Tuning an antibody Fv against translation initiation factor IF-1

The target is IF-1, a small bacterial protein that helps the ribosome begin translation. The site considered here spans a short helix, nearby loops and adjoining strands, and mixes basic side chains with nonpolar ones.

Target sequence: MANNPLTEANGVVTEALPNTQFRVKLEDGREILAHLGGKMRLYHIKVMPGDNVRLQLSPYDDKGRITFRLK

Starting Fv: VH: QVQLVQSGAEVKKPGASVKVSCKASGYTFTGYPMEWVRQAPRQGLEWMGEIKPEDGTARLNQKFKDRVTMTRDTSTSTVYMELSSLRSEDTAVYYCARADFLYGMDYWGQGTLVTVSS VL: DIVMTQTPLSLSVTPGQPASISCRSSQSLVDEYGEIGLYWYLHKPGQPPQLLIYEASNRASGVPDRFSGSGSGTDFTLKISRVEAEDVGVYYCMQAFELPLTFGGGTKVEIK

Co-folded model of the target and the binder:
Amino acid sequence: MANNPLTEANGVVTEALPNTQFRVKLEDGREILAHLGGKMRLYHIKVMPGDNVRLQLSPYDDKGRITFRLK
Amino acid sequence: QVQLVQSGAEVKKPGASVKVSCKASGYTFTGYPMEWVRQAPRQGLEWMGEIKPEDGTARLNQKFKDRVTMTRDTSTSTVYMELSSLRSEDTAVYYCARADFLYGMDYWGQGTLVTVSS
Amino acid sequence: DIVMTQTPLSLSVTPGQPASISCRSSQSLVDEYGEIGLYWYLHKPGQPPQLLIYEASNRASGVPDRFSGSGSGTDFTLKISRVEAEDVGVYYCMQAFELPLTFGGGTKVEIK
Repeated sequence: MANNPLTEANGVVTEALPNTQFRVKLEDGREILAHLGGKMRLYHIKVMPGDNVRLQLSPYDDKGRITFRLK
Repeated sequence: QVQLVQSGAEVKKPGASVKVSCKASGYTFTGYPMEWVRQAPRQGLEWMGEIKPEDGTARLNQKFKDRVTMTRDTSTSTVYMELSSLRSEDTAVYYCARADFLYGMDYWGQGTLVTVSS
Repeated sequence: DIVMTQTPLSLSVTPGQPASISCRSSQSLVDEYGEIGLYWYLHKPGQPPQLLIYEASNRASGVPDRFSGSGSGTDFTLKISRVEAEDVGVYYCMQAFELPLTFGGGTKVEIK
């Protein structure tokens, strides 16, 4: 299973934290810790509390990577 | 379905300019940067630069900075790349590609052949 | 700028045999979160390039499992376990760790 896609989810950013980390409330009610994906940082995409975001969720812990800023 | 449709082939003389269009559909146009990549005959792929459709800002490969302009029209979901002061070595196929922040350049236009000859 | 060096420049492969392509970067492509800014593309004649592998080892949607990517740091490999006729084209690695985005020189794969 060398290419099993990670779970994608949507959520709302609830808090901005140091080092480009964020708390995100998912549609299923969970609140997770997330960071900006490397390409989003490369492009200087700013994410703020209240933004809707798409994330790639880790299958092994309650963390995620923000991969898109929705409007 | 995500689709990028580019303008047709062009034949130009040295010193002229060319403006290639890339019309996007099937996704939120302003949410993804658009990349421009070219390939000259018998050469590899070369990144020219990118534009953020949300605000129109562009980041250009320094090699082309003085000759390339990238613009967009959000009302038509179209990006443009204009290359000026054309030389014979600018003969290439020019591609637009959507940049997904996770997947990279995941959808590409069909390519636009620009031929520069005297 | 990050220099991407691919080897070999070309491969001539009997159908059904494996192929392996190396890509080396002039600096690490791994960020502080362990994410790897390394991508593989296939450019078939008459078609635009297509994404094969993102972040060094993940297959893009629709890419057969005979393709696998590996590596970290500065040393990366694309493997095709059994080459098929449809795999013919030029393979490129690309880094998206920093601008300008840079490609390797390409590896032409053809059937002999």

Binder residues are labelled VH or VL and numbered sequentially along each chain; residues without a label belong to the target. All structures here are modelled, so every effect on binding is a prediction rather than a measurement. Each variant is made from and compared with the reference, the best design so far.

Q: The starting Fv has no reliable pose, so its contacts are unknown. What does VL E98L, in CDR-L3, do?

A: Computed binding goes down. The pose stays uncertain, leaving no contacts to explain why.

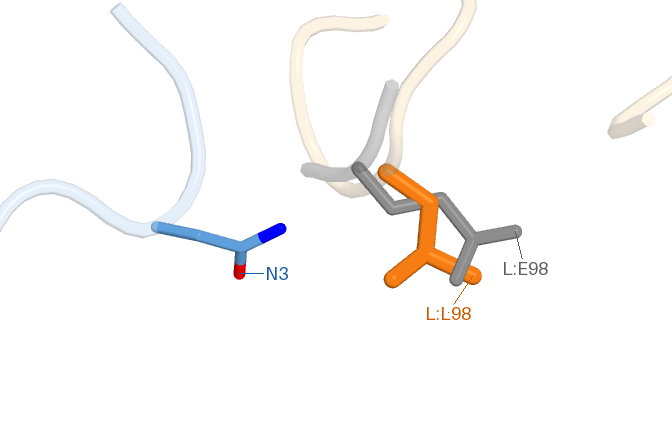
VL E98L near target N3, with the old binder laid onto the new pose, the old side chain gray, the new orange and the target blue. Dashes in these pictures mark polar contacts in a single prediction; the description keeps to bonds found in a majority of the models.

Q: VL R59 in CDR-L2 likewise has no assignable partner. How does VL R59H fare?

A: It is predicted to be tolerated, but the pose remains unsettled and the reference stands.

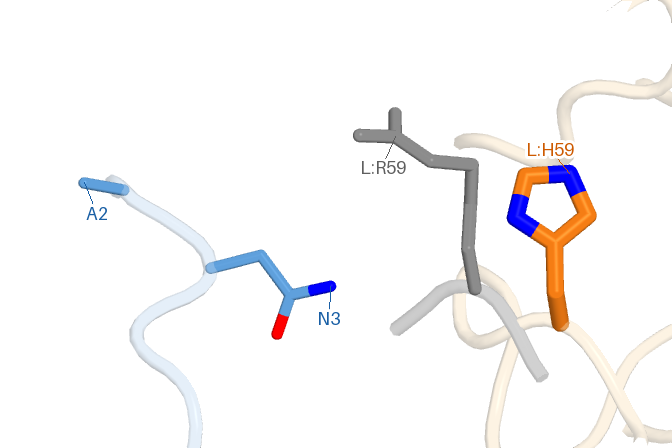
VL R59H with target A2 and N3.

Q: VH D100Q removes a charge from CDR-H3, whose contacts are also undefined. What follows?

A: The variant is inferior by the score, with no dependable pose to suggest a cause.

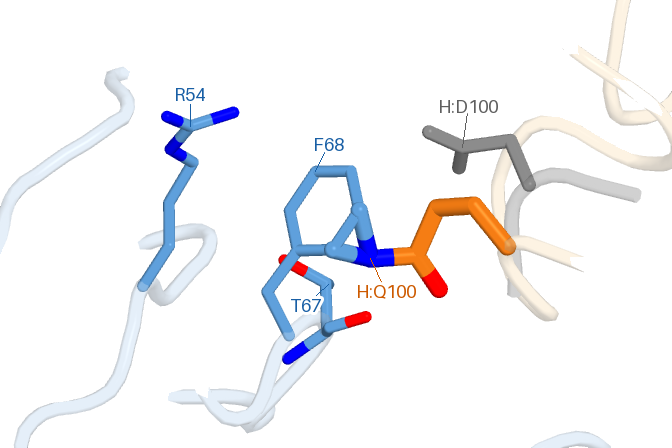
VH D100Q with target R54, T67 and F68.

Q: VH K52L replaces a CDR-H2 lysine that has no known partner. What is the effect?

A: Computed binding goes up, and this becomes the reference. A pose emerges in which the leucine rests against I45, a nonpolar side chain that probably suits it better than a charged lysine.

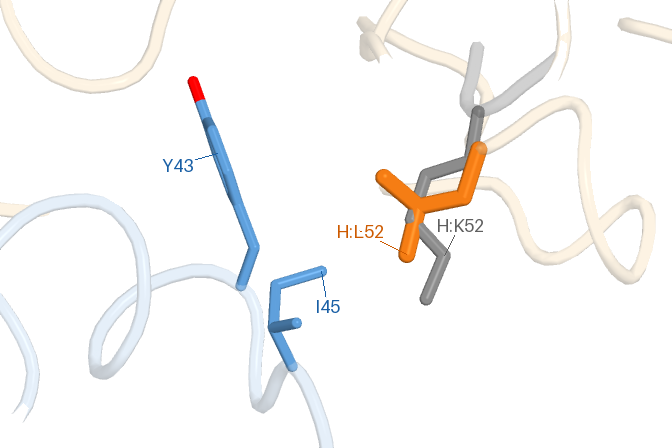
VH K52L with target Y43 and I45.

Q: VH A99 in CDR-H3 makes no consistent target contact. What comes of VH A99D?

A: It is predicted to be highly advantageous and joins VH K52L in the reference. The aspartate forms a salt bridge with K39, and both hydrogen-bonds to and lies against Y43. VH R59 gains contact with H44, while VH F101 loses T67 and VH Y103 its hydrogen bond to E8. Satisfying two polar partners with one short side chain likely outweighs those losses.

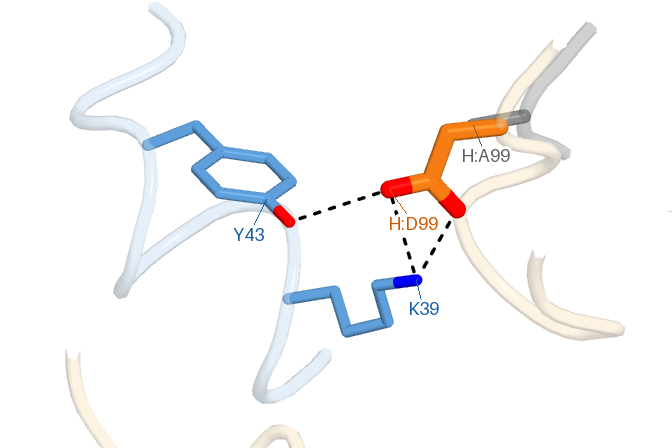
VH A99D with target K39 and Y43.

Q: VL Y33 in CDR-L1 lies against H35 and R41. How does VL Y33L compare?

A: It is inferior by the score. Leucine keeps H35 but loses R41, and VH L52 leaves I45, despite new contacts elsewhere. The broad ring probably spans two partners better than leucine can.

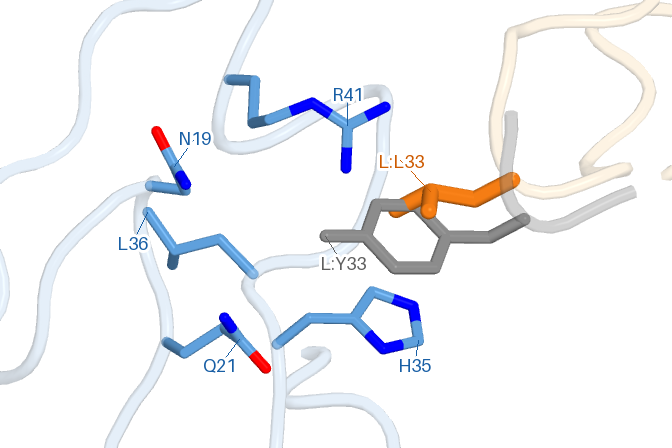
VL Y33L with target residues including H35 and R41.

Q: VH G104 in CDR-H3 only grazes K39. What happens with VH G104Q?

A: Computed binding falls sharply, and the pose becomes unreliable. There may be no room for the side chain, or the loop may need glycine's backbone freedom.

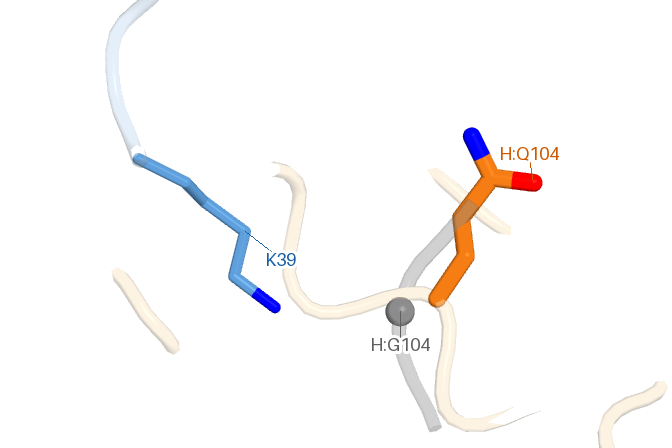
VH G104Q near target K39, with the variant laid onto the earlier pose.

Q: VH F101 in CDR-H3 touches K39, M40, Y43, I45 and F68. What does VH F101P do?

A: It is predicted to be tolerated, and the reference stays. Proline retains only M40 and F68, and VH L52 loses I45. A new salt bridge from VH D100 to R54 and a hydrogen bond from VH Y103 to E8 may compensate.

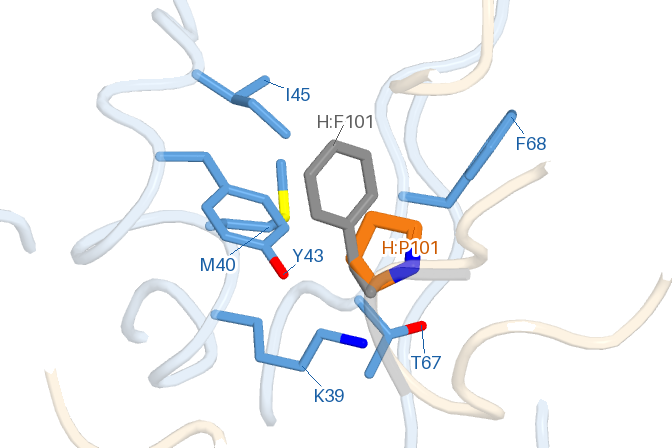
VH F101P with target K39, M40, Y43, I45, T67 and F68.

Q: VL E35 in CDR-L1 hydrogen-bonds to H35 and the G38 backbone and forms a salt bridge with R65. What about VL E35L?

A: The substitution is predicted to be severely damaging, and no dependable pose remains. Leucine can make none of those polar bonds, which probably anchor this loop.

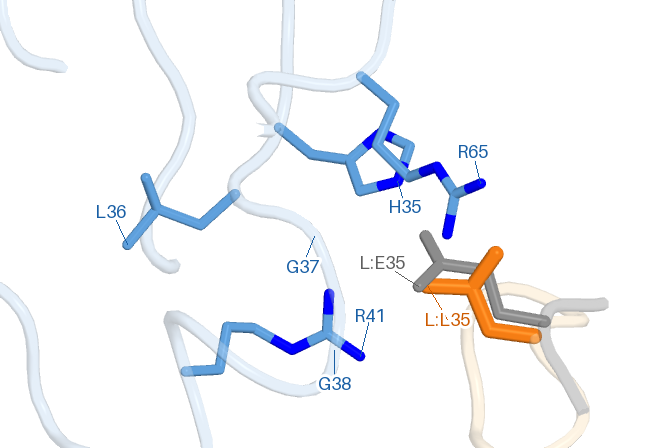
VL E35L near target H35, G38 and R65, with the variant laid onto the earlier pose.

Q: VH D99 bonds with K39 and Y43. What is the result of VH D99Y?

A: The variant is far inferior by the score. Tyrosine touches K39 but makes neither bond. VH E35 and VH E50 pair with K39 instead, while contacts with H44, I45 and F68 are lost, suggesting that the bulky ring shifts the interface.

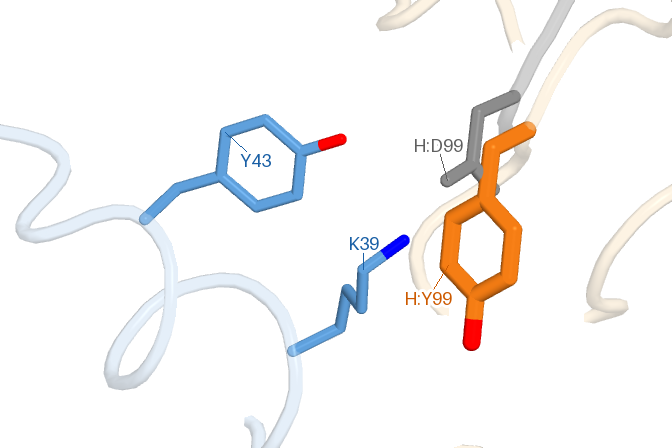
VH D99Y with target K39 and Y43.

Q: VH G104E puts an acid where glycine brushes K39. How does it fare?

A: Computed binding drops steeply, although the glutamate does form a salt bridge with K39. Amid other changes, VL A96 loses K39 and VH R59 its hydrogen bond to H44. Since glutamine also does badly, space or loop shape seems to matter more here than charge.

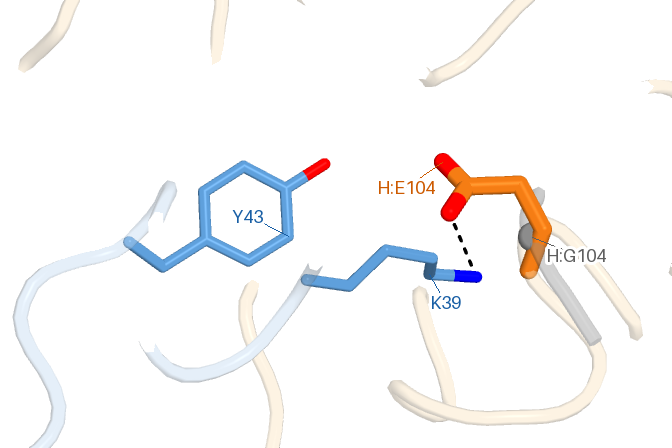
VH G104E with target K39 and Y43.

Q: VL F97 in CDR-L3 hardly reaches L42. What does VL F97L change?

A: Computed binding holds about level, and the reference is kept. Leucine is just as marginal, suggesting that the ring contributes little. VH R59 loses its hydrogen bond to the Y43 backbone without evident cost.

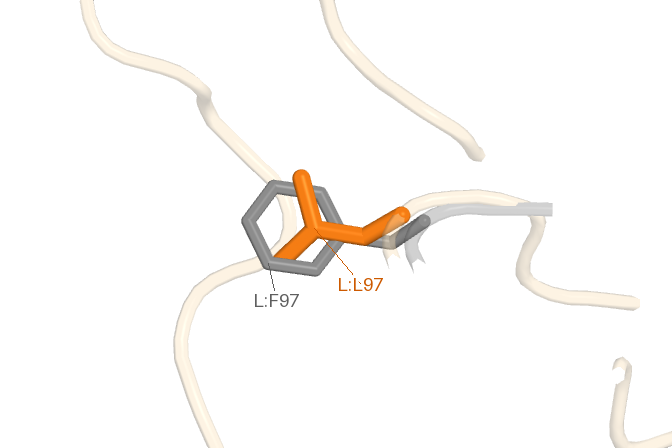
VL F97L, with no target residue close enough to draw.

Q: VH Y103 in CDR-H3 has only a glancing contact with E8. What follows from VH Y103H?

A: It is predicted to be tolerated but is not carried forward. Histidine finds no steady partner, so that faint contact appears dispensable.

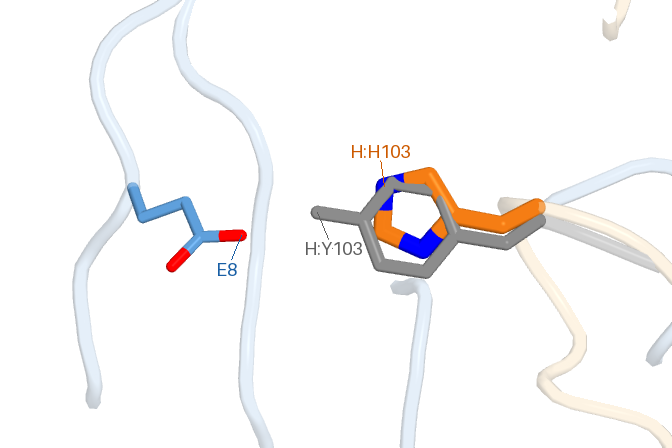
VH Y103H with target E8.

Q: VH R59 in CDR-H2 lies against Y43 and H44, hydrogen-bonding to H44 and the Y43 backbone. How does VH R59Y compare?

A: The two are about equal by the score, so arginine stays. Tyrosine keeps only the packing against H44, which suggests that these hydrogen bonds bring little net benefit.

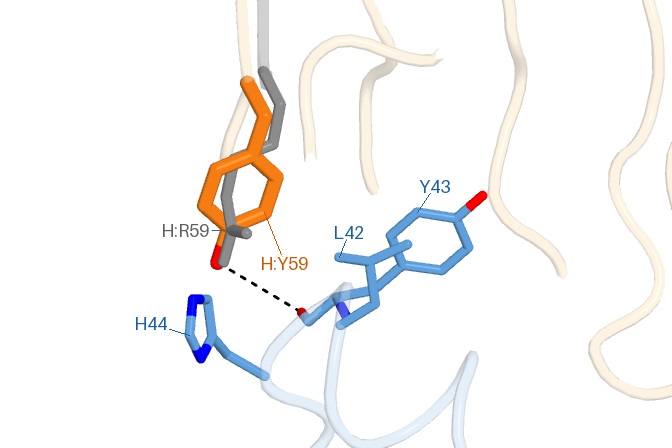
VH R59Y with target L42, Y43 and H44.

Q: VH L102 in CDR-H3 rests on Q56. What does VH L102H do?

A: Computed binding goes down. Histidine adds a hydrogen bond to Q56 and contact with T67, but VL E35 loses its bond to H35. That loss, or the cost of taking a polar ring out of water, may outweigh the gains.

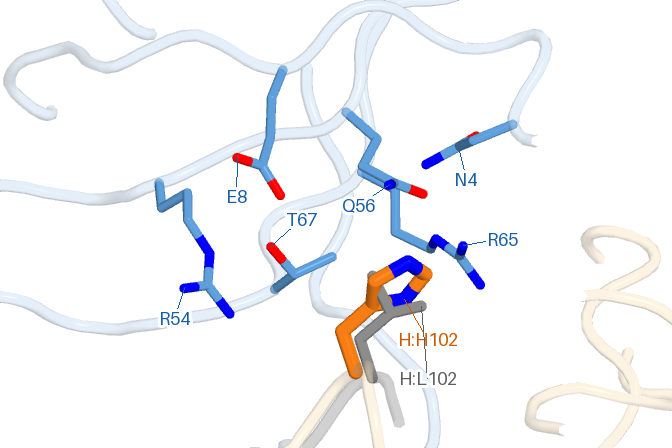
VH L102H with target residues including Q56, R65 and T67.

Q: VH D99I puts a branched, nonpolar residue in place of the aspartate that holds K39 and Y43. What happens?

A: It is predicted to be damaging. Isoleucine touches Y43 but makes neither polar bond, and CDR-H2 contacts are lost as others form. Together with alanine and tyrosine, this points to a need for a small acid.

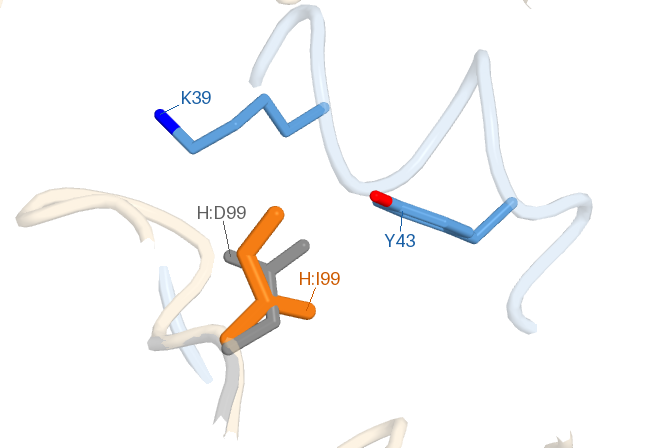
VH D99I with target K39 and Y43.

Q: VL L99 in CDR-L3 sits against L42. What is the effect of VL L99P?

A: The variant is inferior by the score. Proline still meets L42, while VH R59 loses contacts with Y43 and H44 and CDR-H3 gains others. These shifts give no clear explanation, though proline may distort the loop.

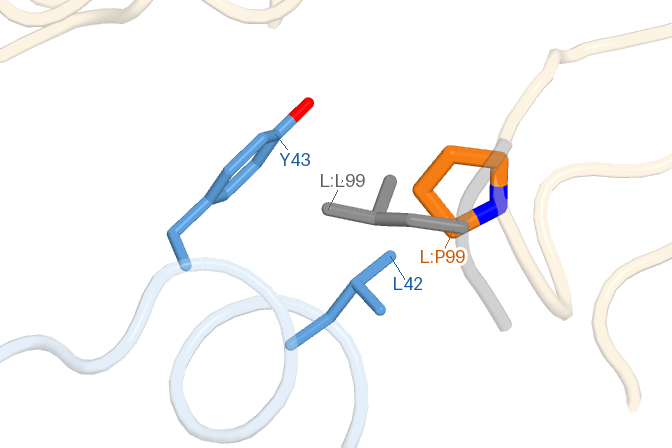
VL L99P with target L42 and Y43.

Q: VH E50 in CDR-H2 lies against Y43. How does VH E50L fare?

A: It is superior by the score and becomes the reference. Leucine touches the same residue, so the contacts alone do not explain the gain. A nonpolar neighbor may suit the ring better than a partly buried charge.

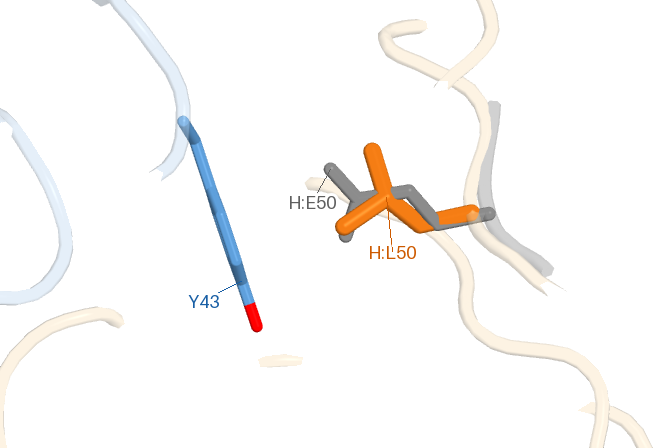
VH E50L with target Y43.

The best design overall carries VH E50L, VH K52L and VH A99D. It is far superior to the start by the score, and its interface is modelled with confidence.

Final Fv: VH: QVQLVQSGAEVKKPGASVKVSCKASGYTFTGYPMEWVRQAPRQGLEWMGLILPEDGTARLNQKFKDRVTMTRDTSTSTVYMELSSLRSEDTAVYYCARDDFLYGMDYWGQGTLVTVSS VL: DIVMTQTPLSLSVTPGQPASISCRSSQSLVDEYGEIGLYWYLHKPGQPPQLLIYEASNRASGVPDRFSGSGSGTDFTLKISRVEAEDVGVYYCMQAFELPLTFGGGTKVEIK

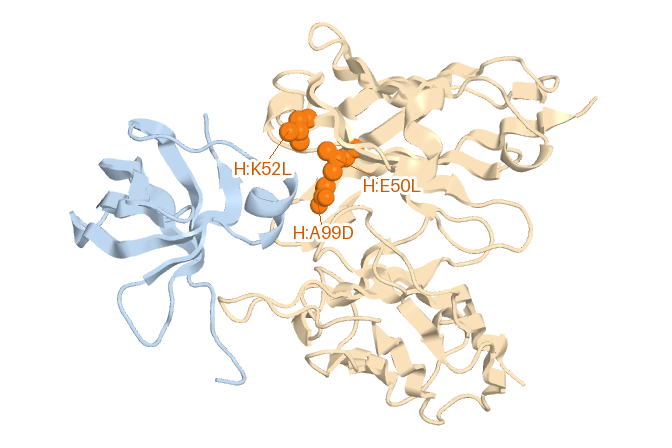
The final complex, with the target pale blue, the binder pale orange and the side chains that differ from the start as orange spheres.

The predictions favor a binder built around target K39 and Y43, with aspartate at VH 99 engaging both, and leucines at VH 50 and VH 52 against Y43 and I45. They also favor glutamate at VL 35 for H35, G38 and R65, tyrosine at VL 33 across H35 and R41, and leucines at VH 102 and VL 99. Other acids pair with target arginines in the final model, including VH E54 with R69 and VL D31 with R41, though those two are untested. VH 59, VH 101, VH 103 and VL 97 each accept the one substitution tried.

The predictions argue against bulky or nonpolar residues at VH 99, against replacing glycine with a long side chain at VH 104, and against removing the acid at VL 35. Histidine at VH 102, proline at VL 99 and leucine at VL 33 are also disfavored. An added salt bridge or hydrogen bond does not by itself raise computed binding, so each should be weighed against what it displaces.